# Substitutions at the interface between a nanobody and an Aeromonas sobria DUF1566 protein

The surface that this nanobody covers on its target, a DUF1566 domain-containing protein from Aeromonas sobria, comprises a loop near the amino terminus, one face of a helix, the loop that follows it and a small patch of strand. It offers both nonpolar side chains and backbone groups available for hydrogen bonding.

Target sequence: NAEAKLTVTYLSIGDFTPPVKGMGWNDADAYCKGLTPPGRLPTAFELQSLFINSTSATAIDQTNYEMCNTYGWPLYNKCGGGTNWYWTIQNTTTSQTTHYIVSMLSGSSKANLSSDSDPLNTTCIH

Starting nanobody sequence: QVQLVESGGGLVQAGGSLRLSCAASGSLRNVLAVGWYRQAPGKQRELVAVILGGGKTKYADSVEGRSTISSDNAKNTVYLQLSSLKPEDTAVYYCNAIIFDEERNLDVRYYWGQGTQVTVSS

Here is the predicted structure of the unmutated complex.
């Protein structure tokens, strides 16, 4: 008999591996699983928790550059990044071959319907 | 689905205090933030205070030092204690929760209560 409890999730920068740029989803998945100890790609929720807890944002869609300026995480044209988007472990509801992504500029999430081969940013969680 | 119900508003004289309560019920999984916003007539809704992960709290500059947000997770209730109230604090106060909805395209949803009126007389 589990009761619903109002508990706010806390994930911070130290729970994630330093990001790596320019990977498609399959490479990102293999990268995380190959760590010592093995890790995995985060969920969209985990990246959104990180964004809110590590920046001055108090909600999703509050754009800021603090992931780069404070922590060195790649964003579009900042900290060496080619994109704001980070891979998640979560398949889209319409295809097992595409995955959700999260912008670490704003915390927004979306389905990446174009291709799992897109060279996006990768971080892992244990 | 999530329901938020505010209470504790009312008429209070300047310099006084009030404690607002927000009772939450329903599917309270994957909560990113809970807090309080307010909206005065003719103005946009603005943040008052928010609880984030790890017990971190943030306050609007206008209420810093005069407000305390807290929660009783066993009761699924969020509180906003307001003190040293000023006429400019007059507004409808809304409880808000930002919750990740695993079943709706893996995106966040913003849940709002009906609001509770706070009126501060001079």
């Amino acid at each position: 008999n589990a009761e619903a409890k109002l508990t706010v999730t806390y994930l911070s920068i130290g729970d994630f591996t330093p990001p790596v740029k320019g990977m498609g989803w399959n490479d990102a998945d293999a990268y995380c699983k190959g760590l010592t100890p093995p890790g995995r790609l985060p969920t969209a929720f985990e990246l959104q928790s990180l964004f809110i807890n590590s920046t001055s944002a108090t909600a999703i869609d509050q754009t800021n550059y603090e992931m780069c300026n404070t922590y060195g995480w790649p964003l579009y044209n900042k900290c060496g990044g080619g994109t704001n988007w980070y891979w998640t472990i979560q398949n889209t509801t319409t295809s097992q071959t595409t995955h959700y992504i999260v912008s670490m500029l704003s915390g927004s999430s979306k389905a990446n319907l174009s291709s799992d081969s897109d060279p996006l940013n990768t971080t892992c969680i244990h | 689905q999530v329901q938020l119900v505010e209470s504790g508003g009312g008429l209070v004289q300047a310099g006084g205090s009030l404690r607002l309560s927000c009772a939450a019920s329903g599917s309270l999984r994957n909560v990113l933030a809970v807090g309080w916003y307010r909206q005065a007539p003719g103005k946009q809704r603005e943040l008052v205070a928010v609880i984030l992960g790890g017990g971190k709290t943030k306050y609007a500059d206008s209420v810093e030092g005069r407000s305390t947000i807290s929660s009783d997770n066993a009761k699924n209730t969020v509180y906003l204690q307001l003190s040293s109230l000023k006429p400019e604090d007059t507004a409808v106060y809304y409880c808000n929760a930002i919750i990740f909805d695993e079943e709706r395209n893996l995106d966040v949803r913003y849940y709002w209560g009906q609001g509770t009126q706070v009126t501060v007389s001079s």

All structures are computer models, and the effects on binding are predicted from them rather than measured. Residues are numbered sequentially along each chain, not by an antibody convention. Substitutions are always in the binder, whose variable loops are CDR1, CDR2 and CDR3.

## p.Leu28Phe + p.Leu52Phe

Two leucines become aromatic. Leu28 in CDR1 rests against target Leu6, while Leu52 in CDR2 only grazes target Val8, Ile52, Asn53, Ala57 and Thr58. The prediction flags a possible large loss of affinity relative to the starting design, which is retained. No reliable binding arrangement emerges. The rings may be difficult to accommodate, but neither can be blamed individually.

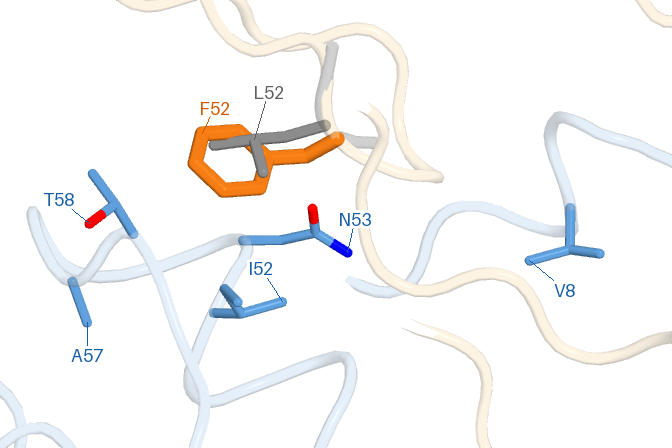
The p.Leu52Phe site, with the old side chain in gray, the new one in orange, and target Val8, Ile52, Asn53, Ala57 and Thr58 in blue. These views use one predicted model apiece and draw its polar contacts as dashes; the text goes by what most predictions agree on, which may be fewer bonds.

## p.Lys58Ile

Lys58 in CDR2 lies against target Ser56 and Thr58 and hydrogen bonds to the Ser56 backbone. The model indicates that isoleucine weakens the interface, so the starting design stays. Ile58 keeps only the Thr58 contact. Binder Lys56 gains a bond to the target Thr55 backbone, but framework Asn73 loses its hold on target Leu6. The cost in this background could arise locally or from that more distant loss.

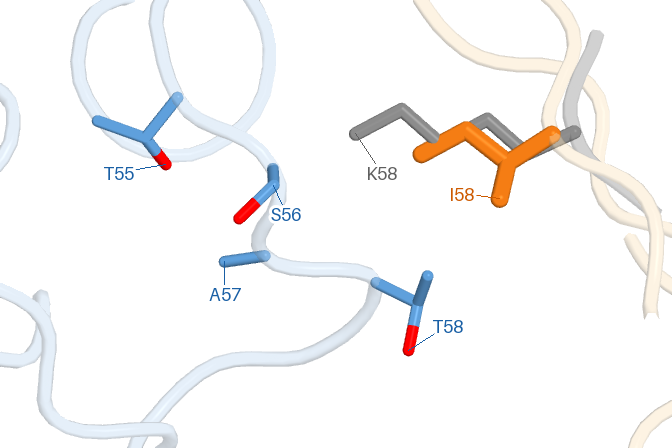
The p.Lys58Ile substitution beside target Thr55, Ser56, Ala57 and Thr58.

## p.Gly53Arg + p.Val108Leu

Gly53 in CDR2 bonds through its backbone to target Asn53, and Val108 in CDR3 touches target Ile60. With both enlarged, predicted affinity stands far below that of the best design so far. The nanobody cannot be placed with confidence. Arginine may crowd a site suited to glycine, although the leucine could also contribute.

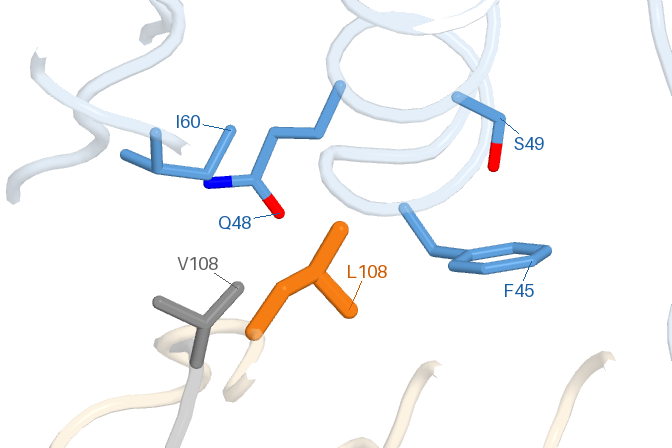
The p.Val108Leu substitution with target Phe45, Gln48, Ser49 and Ile60.

## p.Leu52Asn + p.Lys56Tyr

This design alters the loosely engaged Leu52 together with Lys56, which donates a hydrogen bond to the backbone of target Asn53. The modelled interface is likely far worse than that of the best design so far. Its geometry is too uncertain to assign contacts, so loss of the flexible lysine donor is only a possible cause.

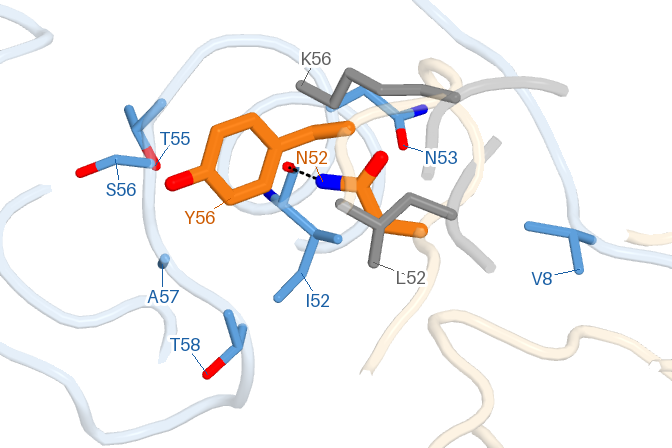
The p.Leu52Asn + p.Lys56Tyr pair near target Val8, Ile52, Asn53 and Thr55 to Thr58.

## p.Leu32Phe + p.Asp107Pro + p.Tyr110Lys

Leu32 in CDR1 nestles among target Phe45, Gln48, Ser49, Ile52 and Ile60. In CDR3, Asp107 bonds to target Ser109, while Tyr110 covers target Ala59 and bonds to the Ile60 backbone. Incorporating these substitutions is expected to reduce affinity sharply. No dependable complex results, perhaps because close packing, hydrogen bonding and loop shape are disturbed together.

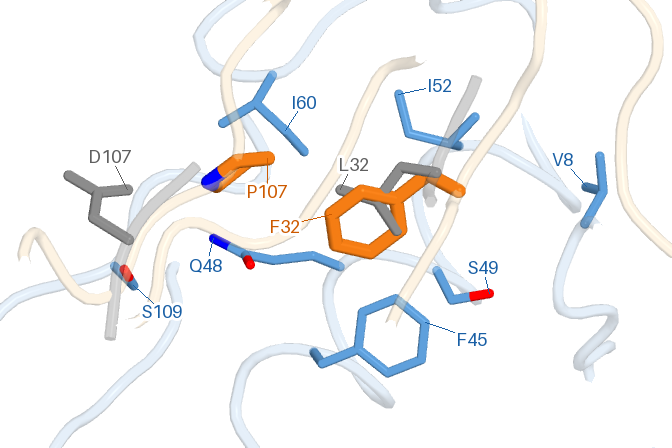
The p.Leu32Phe + p.Asp107Pro sites with target Phe45, Gln48, Ser49, Ile60 and Ser109.

## p.Val31Ser

Val31 in CDR1 contacts target Leu6 and Val8, and its backbone pairs with that of target Thr9. According to the model, serine probably impairs recognition severely, and the binder finds no convincing position. Since this substitution stands alone, a reasonable inference is that a small polar side chain cannot supply the nonpolar packing that steadies the backbone pairing.

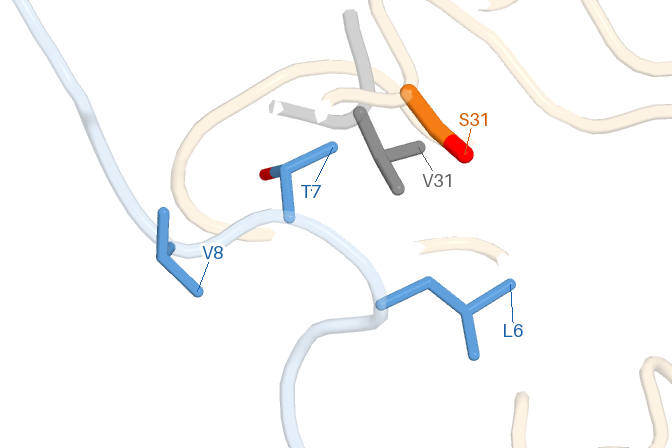
The p.Val31Ser substitution beside target Leu6, Thr7 and Val8.

## p.Gly53Leu + p.Leu106Thr

Gly53, the backbone partner of target Asn53, changes along with Leu106 in CDR3, which leans on target Gln90 and Tyr100. The pair is flagged for a possible large drop in predicted affinity. There is no trustworthy structure to distinguish crowding in CDR2 from reduced nonpolar contact in CDR3.

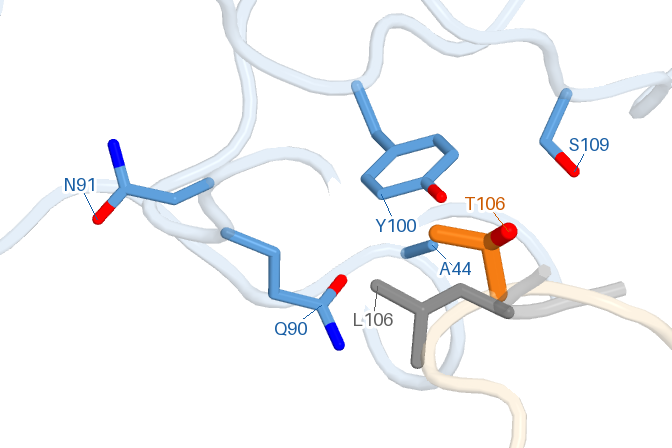
The p.Leu106Thr substitution with target Ala44, Gln90, Asn91, Tyr100 and Ser109.

## p.Leu28Ile + p.Gly53Ala + p.Phe100Tyr

Before substitution, Leu28 touches target Leu6, Gly53 bonds to target Asn53, and Phe100 in CDR3 lies over target Ala44, Phe45 and Gln48. The model suggests that the combination greatly weakens the interface, leaving the starting design in place. The binding arrangement is unresolved. Glycine can adopt backbone angles unfavorable even for alanine, which may matter here, but its role is not isolated.

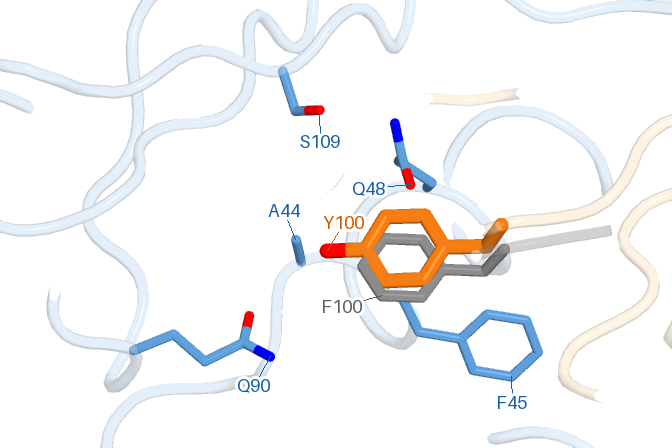
The p.Phe100Tyr substitution near target Ala44, Phe45 and Gln48.

## p.Val34Leu + p.Lys56Arg

Val34 in CDR1 touches target Leu6, and Lys56 bonds to the target Asn53 backbone. Predicted affinity after these substitutions stands above that of the best design so far, and both are carried forward.

Leu34 reaches target Val8 as well as Leu6. Arg56 preserves the backbone bond while also packing against Asn53 and bonding to its side chain. Binder Val31 gives up contact with target Leu6, and binder Lys58 no longer packs against target Ser56. Longer nonpolar reach and the extra donors of arginine could each account for the gain.

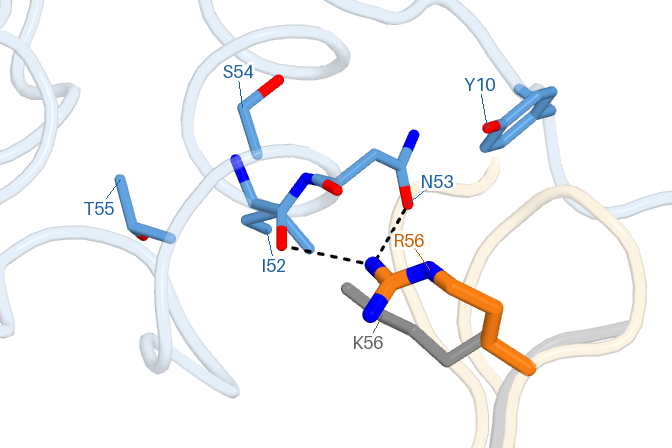
The p.Lys56Arg substitution with target Tyr10 and Ile52 to Thr55.

## p.Leu52Lys

In the updated binder, Leu52 rests against target Ile52. With lysine here, the computed interface is likely better than that of the best design so far, and the substitution is kept.

Lys52 maintains that packing and bonds to the backbones of target Ile52, Thr55 and Ala57. Binder Arg56 loses its bond to the target Asn53 side chain, and binder Lys58 loses one to the target Thr55 backbone. Lysine appears to fit because its hydrocarbon stem stands in for leucine while its charged tip reaches carbonyl oxygens where the helix gives way to loop. Of the residues tried earlier in combinations, phenylalanine lacks a donor and asparagine has less reach.

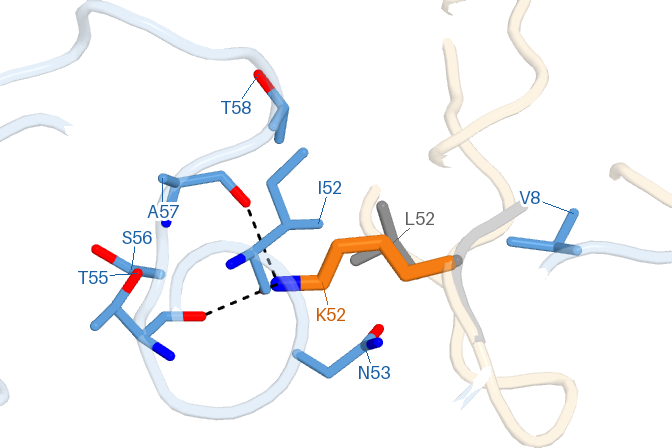
The p.Leu52Lys substitution among target Ile52, Asn53 and Thr55 to Thr58.

## p.Val31Ile + p.Lys58Ile + p.Arg109His

Val31 now touches target Val8 and pairs with the Thr9 backbone. Lys58 bonds to the target Ser56 backbone and contacts Thr58, while Arg109 in CDR3 has no persistent target partner. Incorporating the three substitutions is predicted to boost affinity, and all are carried forward.

Ile31 keeps the backbone pairing and spreads across target Leu6, Thr7 and Val8. Ile58 lies against target Ser56 and Thr58, and His109 makes no lasting contact. The broader packing of Ile31 is a plausible source of the gain, given that p.Lys58Ile alone is unfavorable in the starting background, but the contributions cannot be separated.

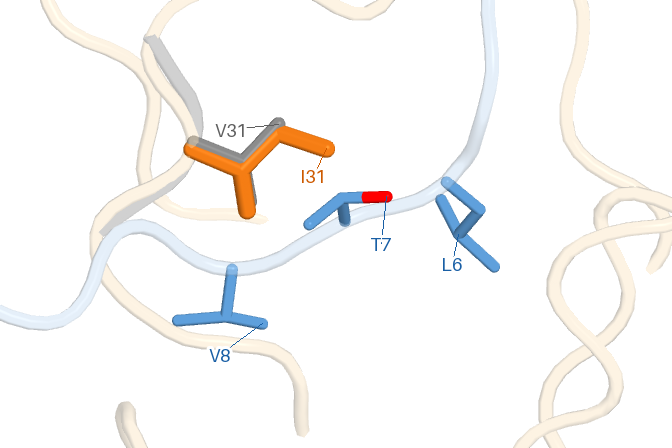
The p.Val31Ile substitution beside target Leu6, Thr7 and Val8.

## p.Ile98Met + p.Phe100Leu + p.Leu106Ile

These substitutions all lie in CDR3. Ile98 contacts target Ala59, Phe100 covers target Ala44, Phe45 and Gln48, and Leu106 meets target Gln90 and Tyr100. In the model, the combination probably impairs recognition, and it is not adopted.

Met98 adds contact with target Ile52 and Ile106 keeps the same partners, but Leu100 retains only Phe45. Binder Ile31 also parts from target Leu6 and Thr7. Leucine may cover the helix less well than a broad aromatic ring does.

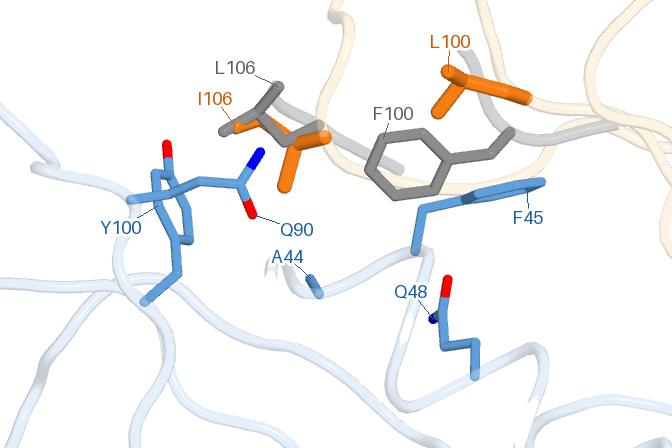
The p.Phe100Leu + p.Leu106Ile sites with target Ala44, Phe45, Gln48, Gln90 and Tyr100.

## p.Leu28Thr + p.Gly53Tyr

Leu28 at this stage touches target Ala4 and Leu6, and Gly53 still bonds to target Asn53. The prediction flags a possible major loss of affinity, and the design is set aside.

Thr28 merely brushes target Lys5. Tyr53 contacts target Leu6 through Tyr10 and Ser49, and bonds to the Thr9 backbone. The nanobody shifts, however, and Ile31 loses its packing with target Thr7 and Val8 and its pairing with Thr9. The tyrosine seems to gain its contacts by displacing CDR1, though the loss of Leu28 may also loosen that loop.

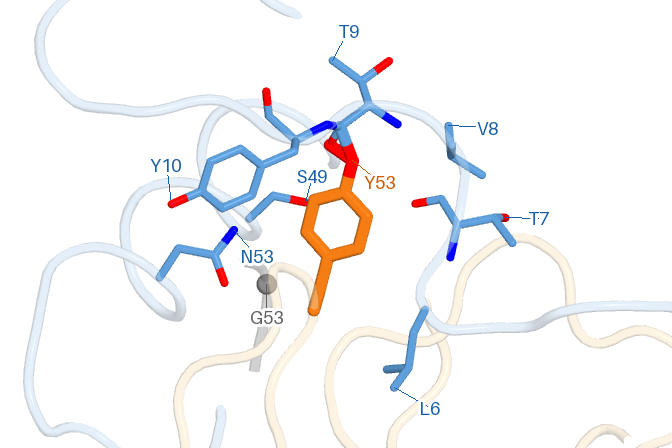
The p.Gly53Tyr substitution with target Leu6 to Tyr10, Ser49 and Asn53.

## p.Leu32Arg

Leu32 sits among target Phe45, Gln48, Ser49 and Ile60. The model indicates that arginine weakens the interface drastically, so leucine stays. No credible bound position is found. A long, charged side chain probably suits this partly nonpolar site poorly, and a need for compact shape would also agree with the earlier design containing Phe32.

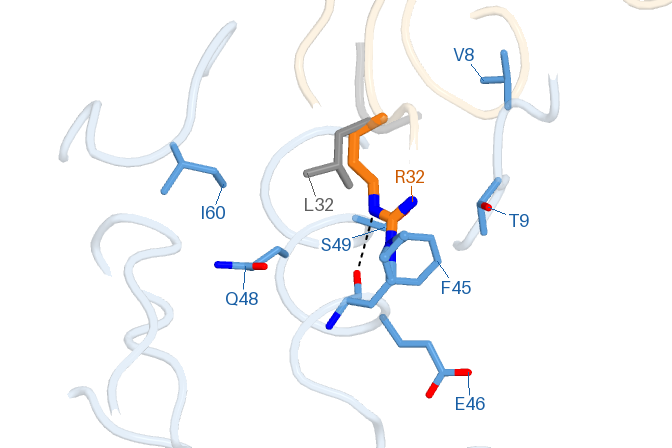
The p.Leu32Arg substitution near target Phe45, Glu46, Gln48, Ser49 and Ile60.

## p.Ile31Val + p.Gly53Ala + p.Ile58Lys

Two reversions accompany a methyl group added at Gly53, the partner of target Asn53. Ile31 spans target Leu6 to Val8 and pairs with Thr9, while Ile58 touches target Ser56 and Thr58. Computed affinity stands far below that of the best design so far, which is retained.

Val31 keeps only Leu6, and Lys58 recovers its bond to the Ser56 backbone. Ala53 makes only glancing contacts, with binder Gly54 taking over the bond to Asn53. Binder Leu28, Leu34 and Asn73 each lose an interaction with the target's amino-terminal loop. Because Val31 and Lys58 are tolerated in earlier designs, alanine is the likeliest cause.

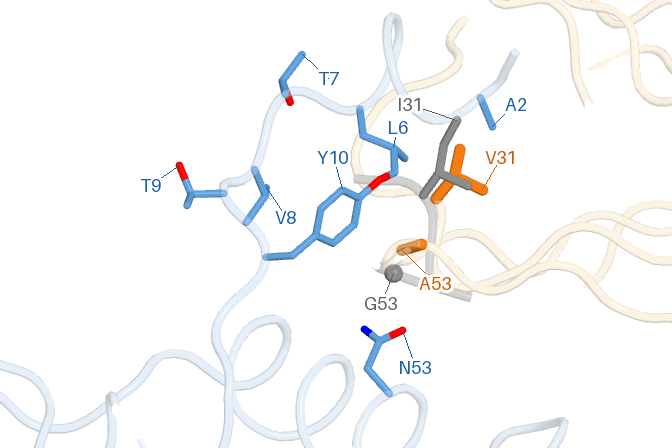
The p.Ile31Val + p.Gly53Ala sites with target Leu6 to Tyr10 and Asn53.

## The resulting design and the preferences of the target

The best design overall carries p.Val31Ile + p.Val34Leu + p.Leu52Lys + p.Lys56Arg + p.Lys58Ile + p.Arg109His. It is predicted to bind far better than the starting nanobody, with a confidently modelled interface.

Final nanobody sequence: QVQLVESGGGLVQAGGSLRLSCAASGSLRNILALGWYRQAPGKQRELVAVIKGGGRTIYADSVEGRSTISSDNAKNTVYLQLSSLKPEDTAVYYCNAIIFDEERNLDVHYYWGQGTQVTVSS

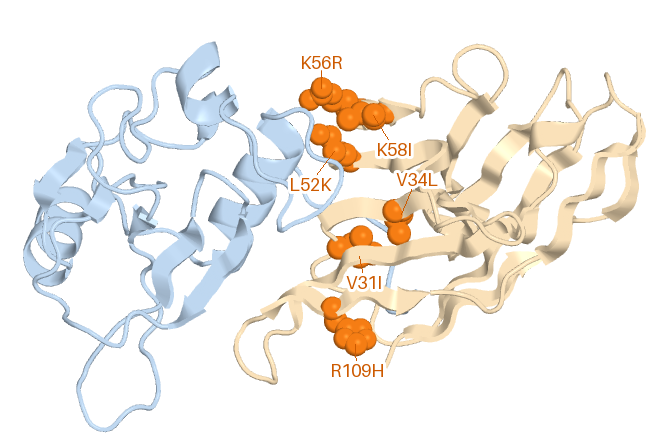
The whole final complex, with the target in pale blue, the binder in pale orange and the side chains that differ from the start as orange spheres.

Against the target's amino-terminal loop, the predictions favor aliphatic side chains at binder positions 28, 31 and 34, supported by the backbone pairing of residue 31 and hydrogen bonds from framework Asn73 and Asn76. On the helix, they favor keeping binder Leu32 and, less certainly, the ring of Phe100.

At the end of that helix, they favor long hydrogen bond donors directed at the target backbone. Binder Lys52 has the clearest support, while Arg56, which bonds to target Thr55 in the final model, is tested only in a pair. Binder Ile58, Ile98, Val108 and Tyr110 pack along the adjoining target loop, and Leu106 covers target Gln90 and Tyr100.

The predictions disfavor a small polar residue at binder position 31 and a large charged one at 32. They also favor leaving Gly53 intact: every design that replaces it fares far worse, although each carries other substitutions too.